Engineer: The target is the bacterial UPF0102 protein E3J37_03805, and the binder is a 64-residue minibinder.

The target sequence is: MRRRQIGEWGEAVALRHLESKGYRIRARNWRTPEGEVDIVAQDVDTIVFVEVKARTTRNFGWPEESITSAKRRRLQRVAWAYLEAHEMLDTMWRIDVIAIDRSSSGTVERLEHYVDAVDGEPGIL

The starting binder is: MTRRERRRRHLRDAATAGRQARQFLEIYGEDPDGLDEAEIRSVRRILRATARLAERHLEEAARE

Where do they meet?

Analyst: Two binder helices cover a hydrophobic patch formed by target Trp80, Leu89, Met92 and Trp93, bordered by the charged Arg73, Glu84, Asp90 and Asp119. All structures here are computer models, and the binding effects are predicted from them rather than measured. Each variant is compared with the incumbent, the best design so far.

Engineer: Binder Phe24 rests against target Trp80, which binder Thr50 only grazes. Is p.Phe24Trp with p.Thr50Tyr an upgrade?

Analyst: No, a large predicted downgrade. No reliable bound arrangement emerges. Two enlarged side chains may crowd target Trp80, though neither mutation can be blamed alone.

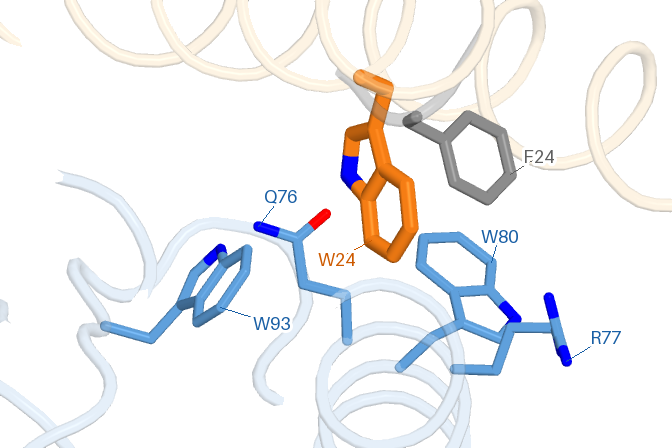
Binder p.Phe24Trp is shown with the old side chain gray, the new one orange, and target Gln76, Arg77, Trp80 and Trp93 blue. Each close-up shows one of several predicted models, with close polar atoms joined by dashes; the text counts only contacts that most of the models share.

Engineer: Binder Arg56, on the second helix, forms a salt bridge with target Asp90 and hydrogen-bonds to its backbone. Is binding gained or reduced with p.Arg56Glu?

Analyst: Sharply reduced in the prediction, with the binder's placement uncertain. Glutamate cannot donate that hydrogen bond and probably repels the aspartate.

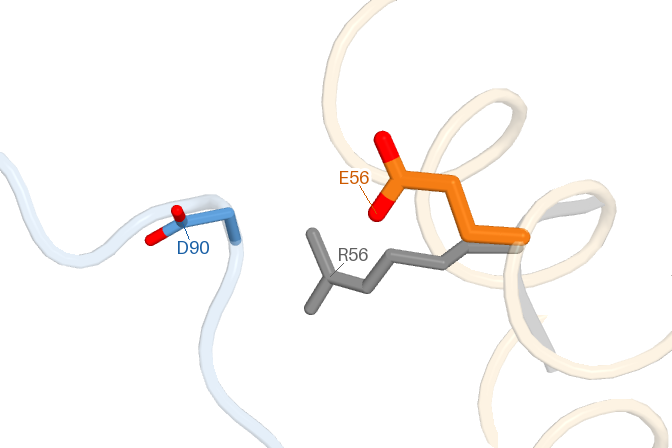
Binder p.Arg56Glu is shown beside target Asp90.

Engineer: Binder Gln20, on the first helix, lies against target Trp80 and Trp93 and hydrogen-bonds with the latter, backbone included. Should p.Gln20Phe be considered a downgrade?

Analyst: Yes, a severe computed downgrade, without a dependable complex. A phenyl ring might seem suited to tryptophans, but it cannot replace the amide's hydrogen bonds.

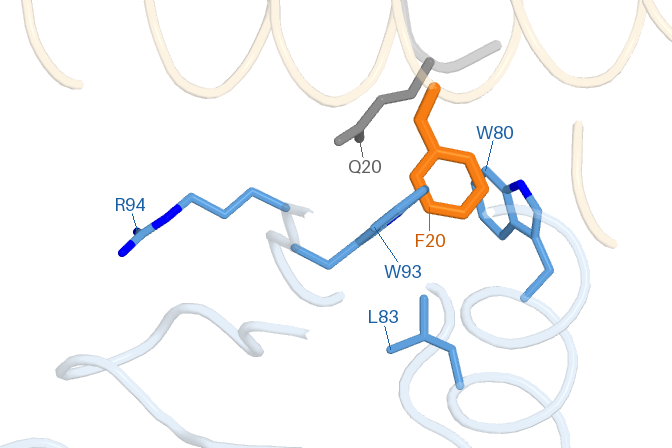
Binder p.Gln20Phe is overlaid on the earlier design's pose, near target Trp80, Leu83, Trp93 and Arg94.

Engineer: At that same glutamine, compare p.Gln20Val with the incumbent: which binds more tightly?

Analyst: The incumbent, by a wide predicted margin. This variant also fails to settle convincingly. With both large and small hydrophobic replacements losing, the hydrogen bonds are probably what matters.

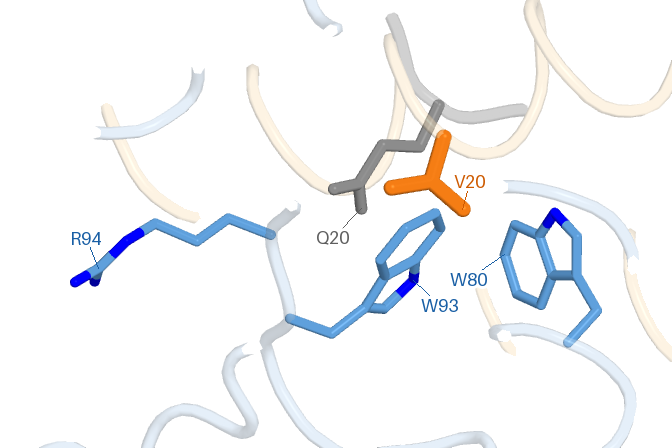
Binder p.Gln20Val is overlaid on the earlier design's pose, near target Trp80, Trp93 and Arg94.

Engineer: Binder His57, late in the second helix, just brushes target Met92. Is p.His57Arg an upgrade?

Analyst: No, a modelled downgrade. Arginine makes similarly marginal contact, while binder Ile27 loses its packing against target Arg77. The local contacts offer no clear explanation.

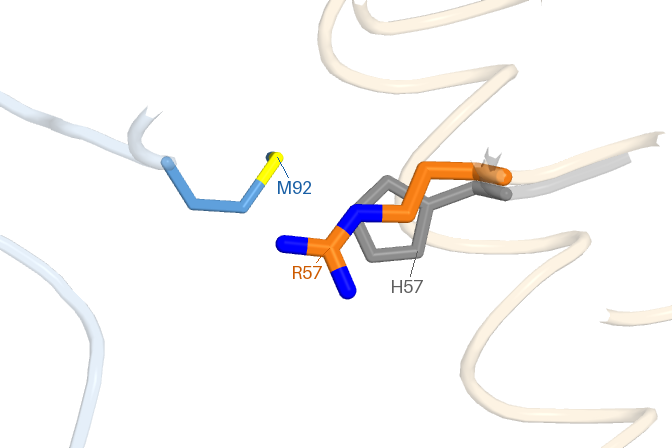
Binder p.His57Arg is shown beside target Met92.

Engineer: Binder Tyr28, on the first helix, scarcely reaches target Arg77. Is binding gained or reduced with p.Tyr28Phe?

Analyst: Predicted binding is reduced. Phenylalanine has no consistent target contact, and binder Arg19 loses its salt bridge to target Asp119. The missing hydroxyl may matter indirectly, through how the helix sits.

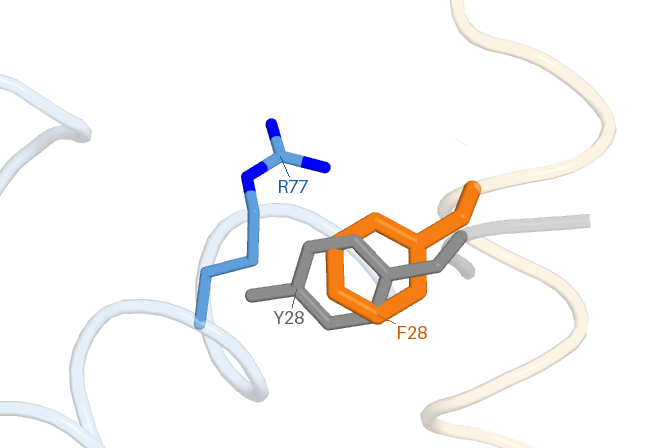
Binder p.Tyr28Phe is shown beside target Arg77.

Engineer: Binder Asp13, on the first helix, sits against target Met92. Should we count p.Asp13Ile as a downgrade?

Analyst: Yes, a large one in the prediction, leaving no trustworthy docking. Although methionine is hydrophobic, the position facing it may need a small polar side chain.

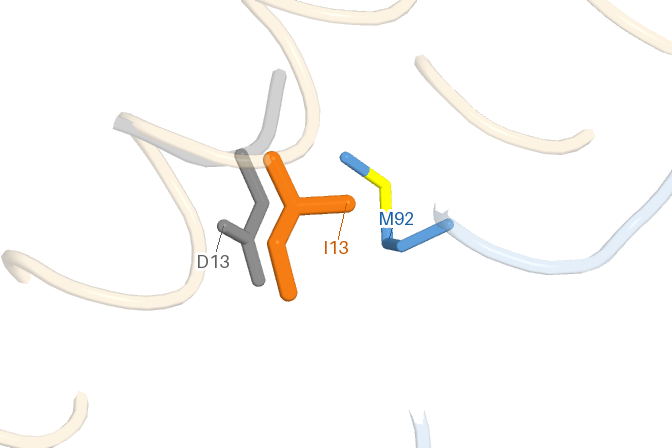
Binder p.Asp13Ile is overlaid on the earlier design's pose, beside target Met92.

Engineer: Binder Ile27 nestles against Arg73, Gln76 and Arg77 on a target helix. Which binds more tightly, the p.Ile27Met variant or the incumbent?

Analyst: Neither; their predictions look about equivalent, so the incumbent stays. Methionine touches the same residues, and binder Arg19 gains a salt bridge to target Asp116. Either hydrophobic side chain seems able to cover the carbon-rich stems of these polar residues.

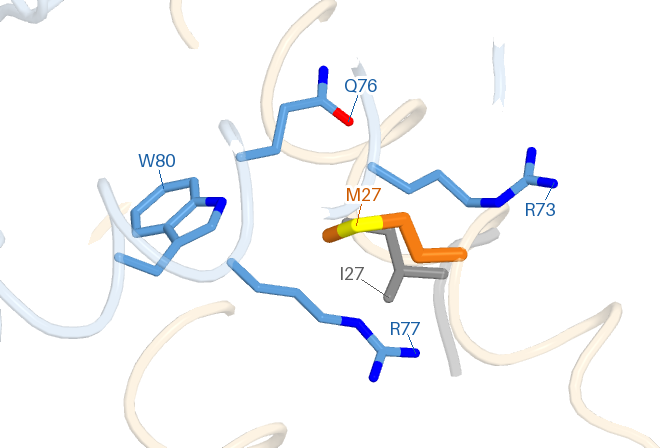
Binder p.Ile27Met is shown with target Arg73, Gln76, Arg77 and Trp80.

Engineer: Take that isoleucine again, along with binder Ala49, which contacts target Leu89. Is p.Ile27Thr with p.Ala49Leu an upgrade?

Analyst: No, a steep computed downgrade, with no credible binding geometry. Threonine may cover too little, or leucine may overfill the alanine's space; the effects cannot be separated.

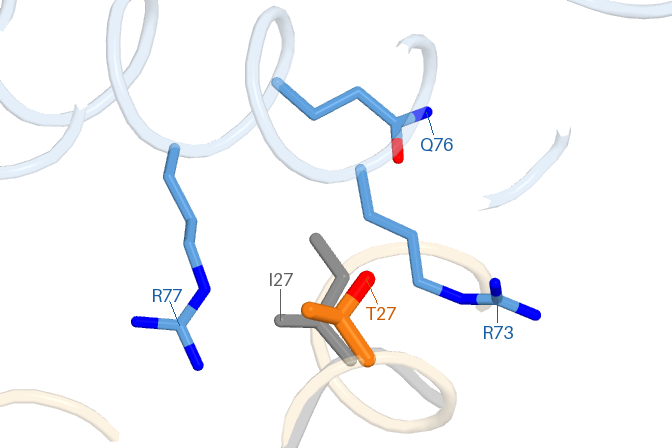
Binder p.Ile27Thr is overlaid on the earlier design's pose, near target Arg73, Gln76 and Arg77.

Engineer: Binder Ser42, on the second helix, only skims target Glu84. Is binding gained or reduced with p.Ser42Arg?

Analyst: Gained, by prediction, and this variant becomes the incumbent. Arginine lies along target Glu84 and forms a salt bridge with it. Its reach and charge apparently outweigh the loss of packing between binder Ile46 and target Trp80.

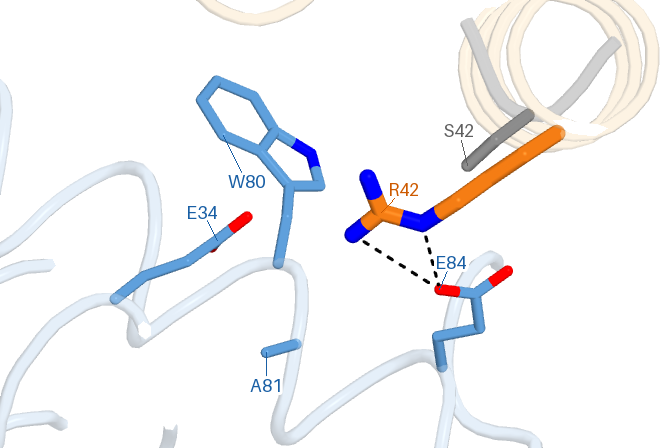
Binder p.Ser42Arg is shown with target Glu34, Trp80, Ala81 and Glu84.

Engineer: Binder Ala17, on the first helix, has no lasting contact with the target. Should p.Ala17Leu be considered a downgrade?

Analyst: No, a predicted upgrade, carried forward alongside p.Ser42Arg. Leucine reaches target Met92, while binder Ile46 now presses against target Trp80 and Glu84. The longer hydrophobic side chain probably fills space that alanine leaves empty.

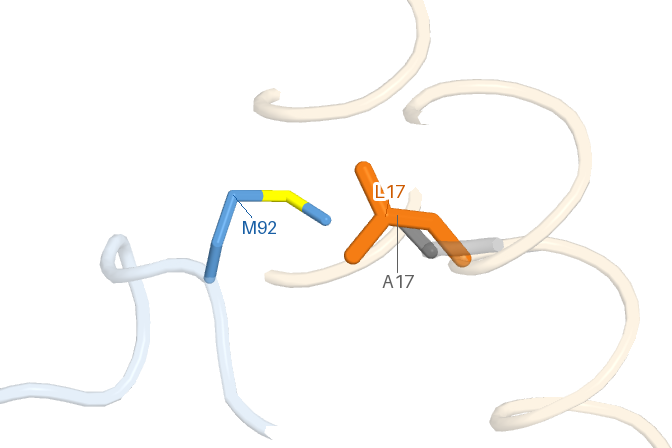
Binder p.Ala17Leu is shown beside target Met92.

Engineer: In this incumbent, binder Arg19 pairs with target Asp116, and binder His57 leans on target Met92. Which binds more tightly, the incumbent or p.Arg19Asn with p.His57Met?

Analyst: The incumbent is expected to, by far. The variant has no well-defined placement. Losing the salt bridge is a plausible cause, but the methionine could contribute too.

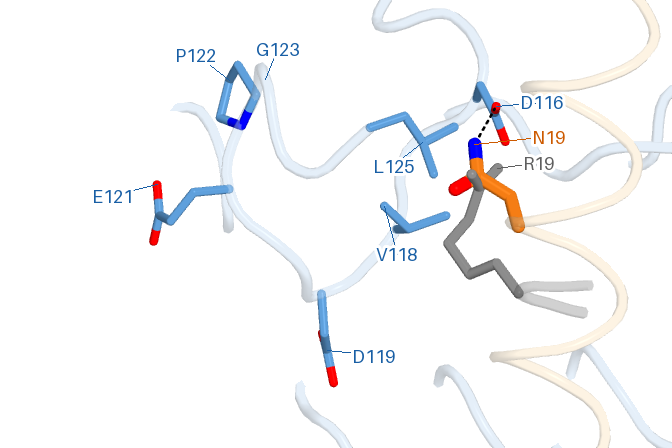
Binder p.Arg19Asn is shown with nearby target residues, including Asp116, Val118 and Asp119.

Engineer: Binder Ile46, on the second helix, fits among target Trp80, Glu84 and Leu89. Is p.Ile46Trp an upgrade?

Analyst: No, a major modelled downgrade. Of those partners, tryptophan keeps only Trp80, and binder Arg42 stops packing against target Glu84. The ring is probably the wrong shape for this space.

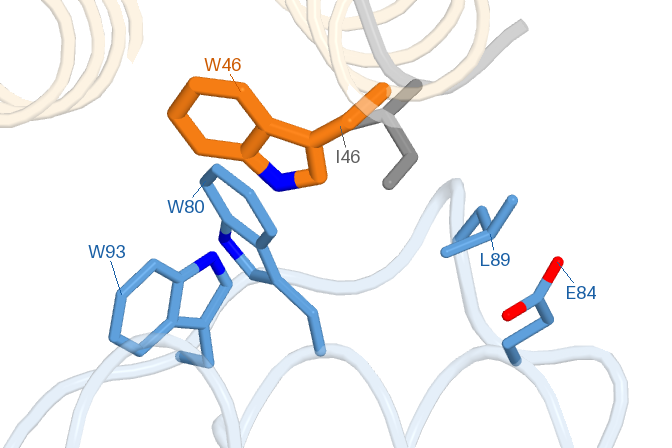
Binder p.Ile46Trp is shown with target Trp80, Glu84, Leu89 and Trp93.

Engineer: Is binding gained or reduced if the same isoleucine takes p.Ile46Met?

Analyst: Greatly reduced, according to the prediction. Methionine retains target Trp80 and Leu89 but misses Glu84. That modest change hardly explains the drop, so isoleucine's compact, branched shape may matter.

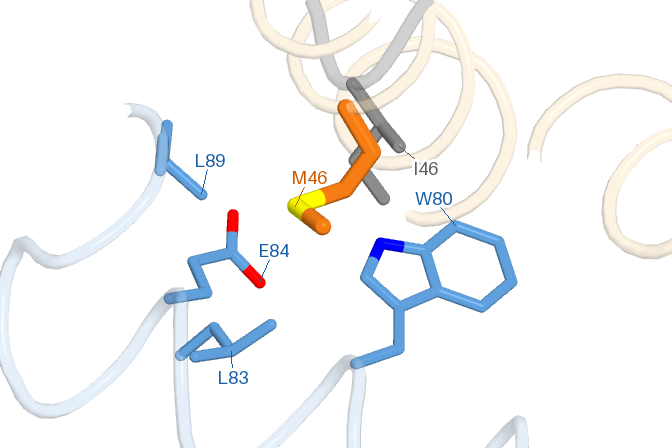
Binder p.Ile46Met is shown with target Trp80, Leu83, Glu84 and Leu89.

Engineer: Binder Asp13 touches target Met92, and binder Leu53 covers the target loop at Asp90, Thr91 and Met92. Would p.Asp13Tyr with p.Leu53Val count as a downgrade?

Analyst: Yes, a large predicted downgrade, with the complex left uncertain. Tyrosine may crowd the loop, or valine may fall short of it; this pairing cannot tell us which.

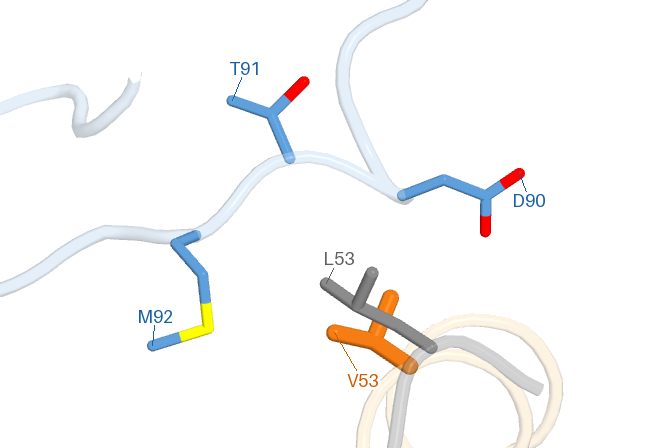
Binder p.Leu53Val is shown with target Asp90, Thr91 and Met92.

Engineer: Return to binder Ile46, between target Trp80, Glu84 and Leu89. Which binds more tightly, the p.Ile46Lys variant or the incumbent?

Analyst: The incumbent, by a large computed margin. Lysine keeps those neighbours and forms a salt bridge with target Glu84, while binder Glu30 gains one with target Arg77. However, binder Arg42 loses its own bridge to Glu84, and binder Ile27 and His57 lose packing against target Arg73 and Met92, respectively. Lysine may compete with the arginine while fitting less snugly than isoleucine.

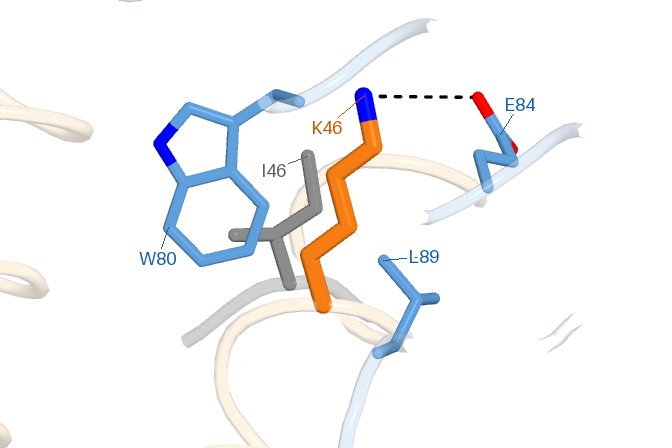
Binder p.Ile46Lys is shown with target Trp80, Glu84 and Leu89.

Engineer: Binder Asp13 still meets target Met92, and binder Phe24 meets target Trp80. Is p.Asp13Asn with p.Phe24Leu an upgrade?

Analyst: Yes, a predicted upgrade, and both mutations are kept. Each new residue retains its partner. Binder Ile27 gains packing against target Gln76 and Trp80, while binder Ile46 and His57 lose theirs against target Glu84 and Met92, respectively. Asparagine stays small and polar, and leucine may let the first helix settle closer, but neither earns the credit alone.

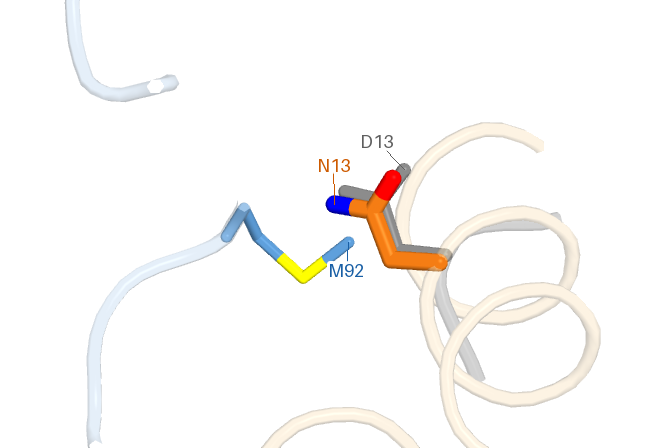
Binder p.Asp13Asn is shown beside target Met92.

Engineer: Which design is best overall?

Analyst: The one combining p.Asp13Asn, p.Ala17Leu, p.Phe24Leu and p.Ser42Arg. It is predicted to bind far better than the start, with a confidently modelled interface.

Its sequence is: MTRRERRRRHLRNAATLGRQARQLLEIYGEDPDGLDEAEIRRVRRILRATARLAERHLEEAARE

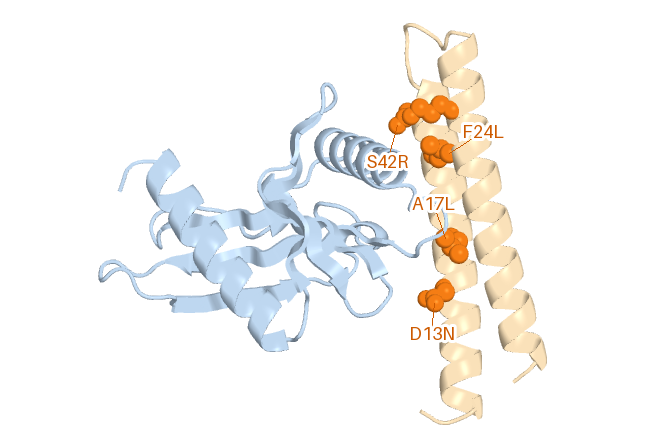
The final complex shows the target in pale blue and the binder in pale orange, with side chains that differ from the start as orange spheres.

Engineer: What does this target want from a binder?

Analyst: On the binder's first helix, the predictions favor Gln20 hydrogen-bonding to target Trp93, and Leu17 reaching target Met92. They also favor small, polar Asn13 together with Leu24 against target Trp80, while position 27 accepts isoleucine or methionine. On the second helix, branched Ile46 suits target Trp80 and Leu89. Binder Ala49 and Leu53 cover the adjoining target loop, though the evidence for them comes from paired mutations.

Around the rim, the predictions favor arginines facing target acids: binder Arg42 for Glu84, probably Arg19 for Asp116 and Asp119, and Arg56 near Asp90, although that starting salt bridge is absent from the final model. They disfavor an acid at binder position 56, hydrophobic replacements at 20, isoleucine at 13, and bulky or flexible substitutes at 46. Even the peripheral binder residues Tyr28 and His57 fare better than phenylalanine and arginine in their places.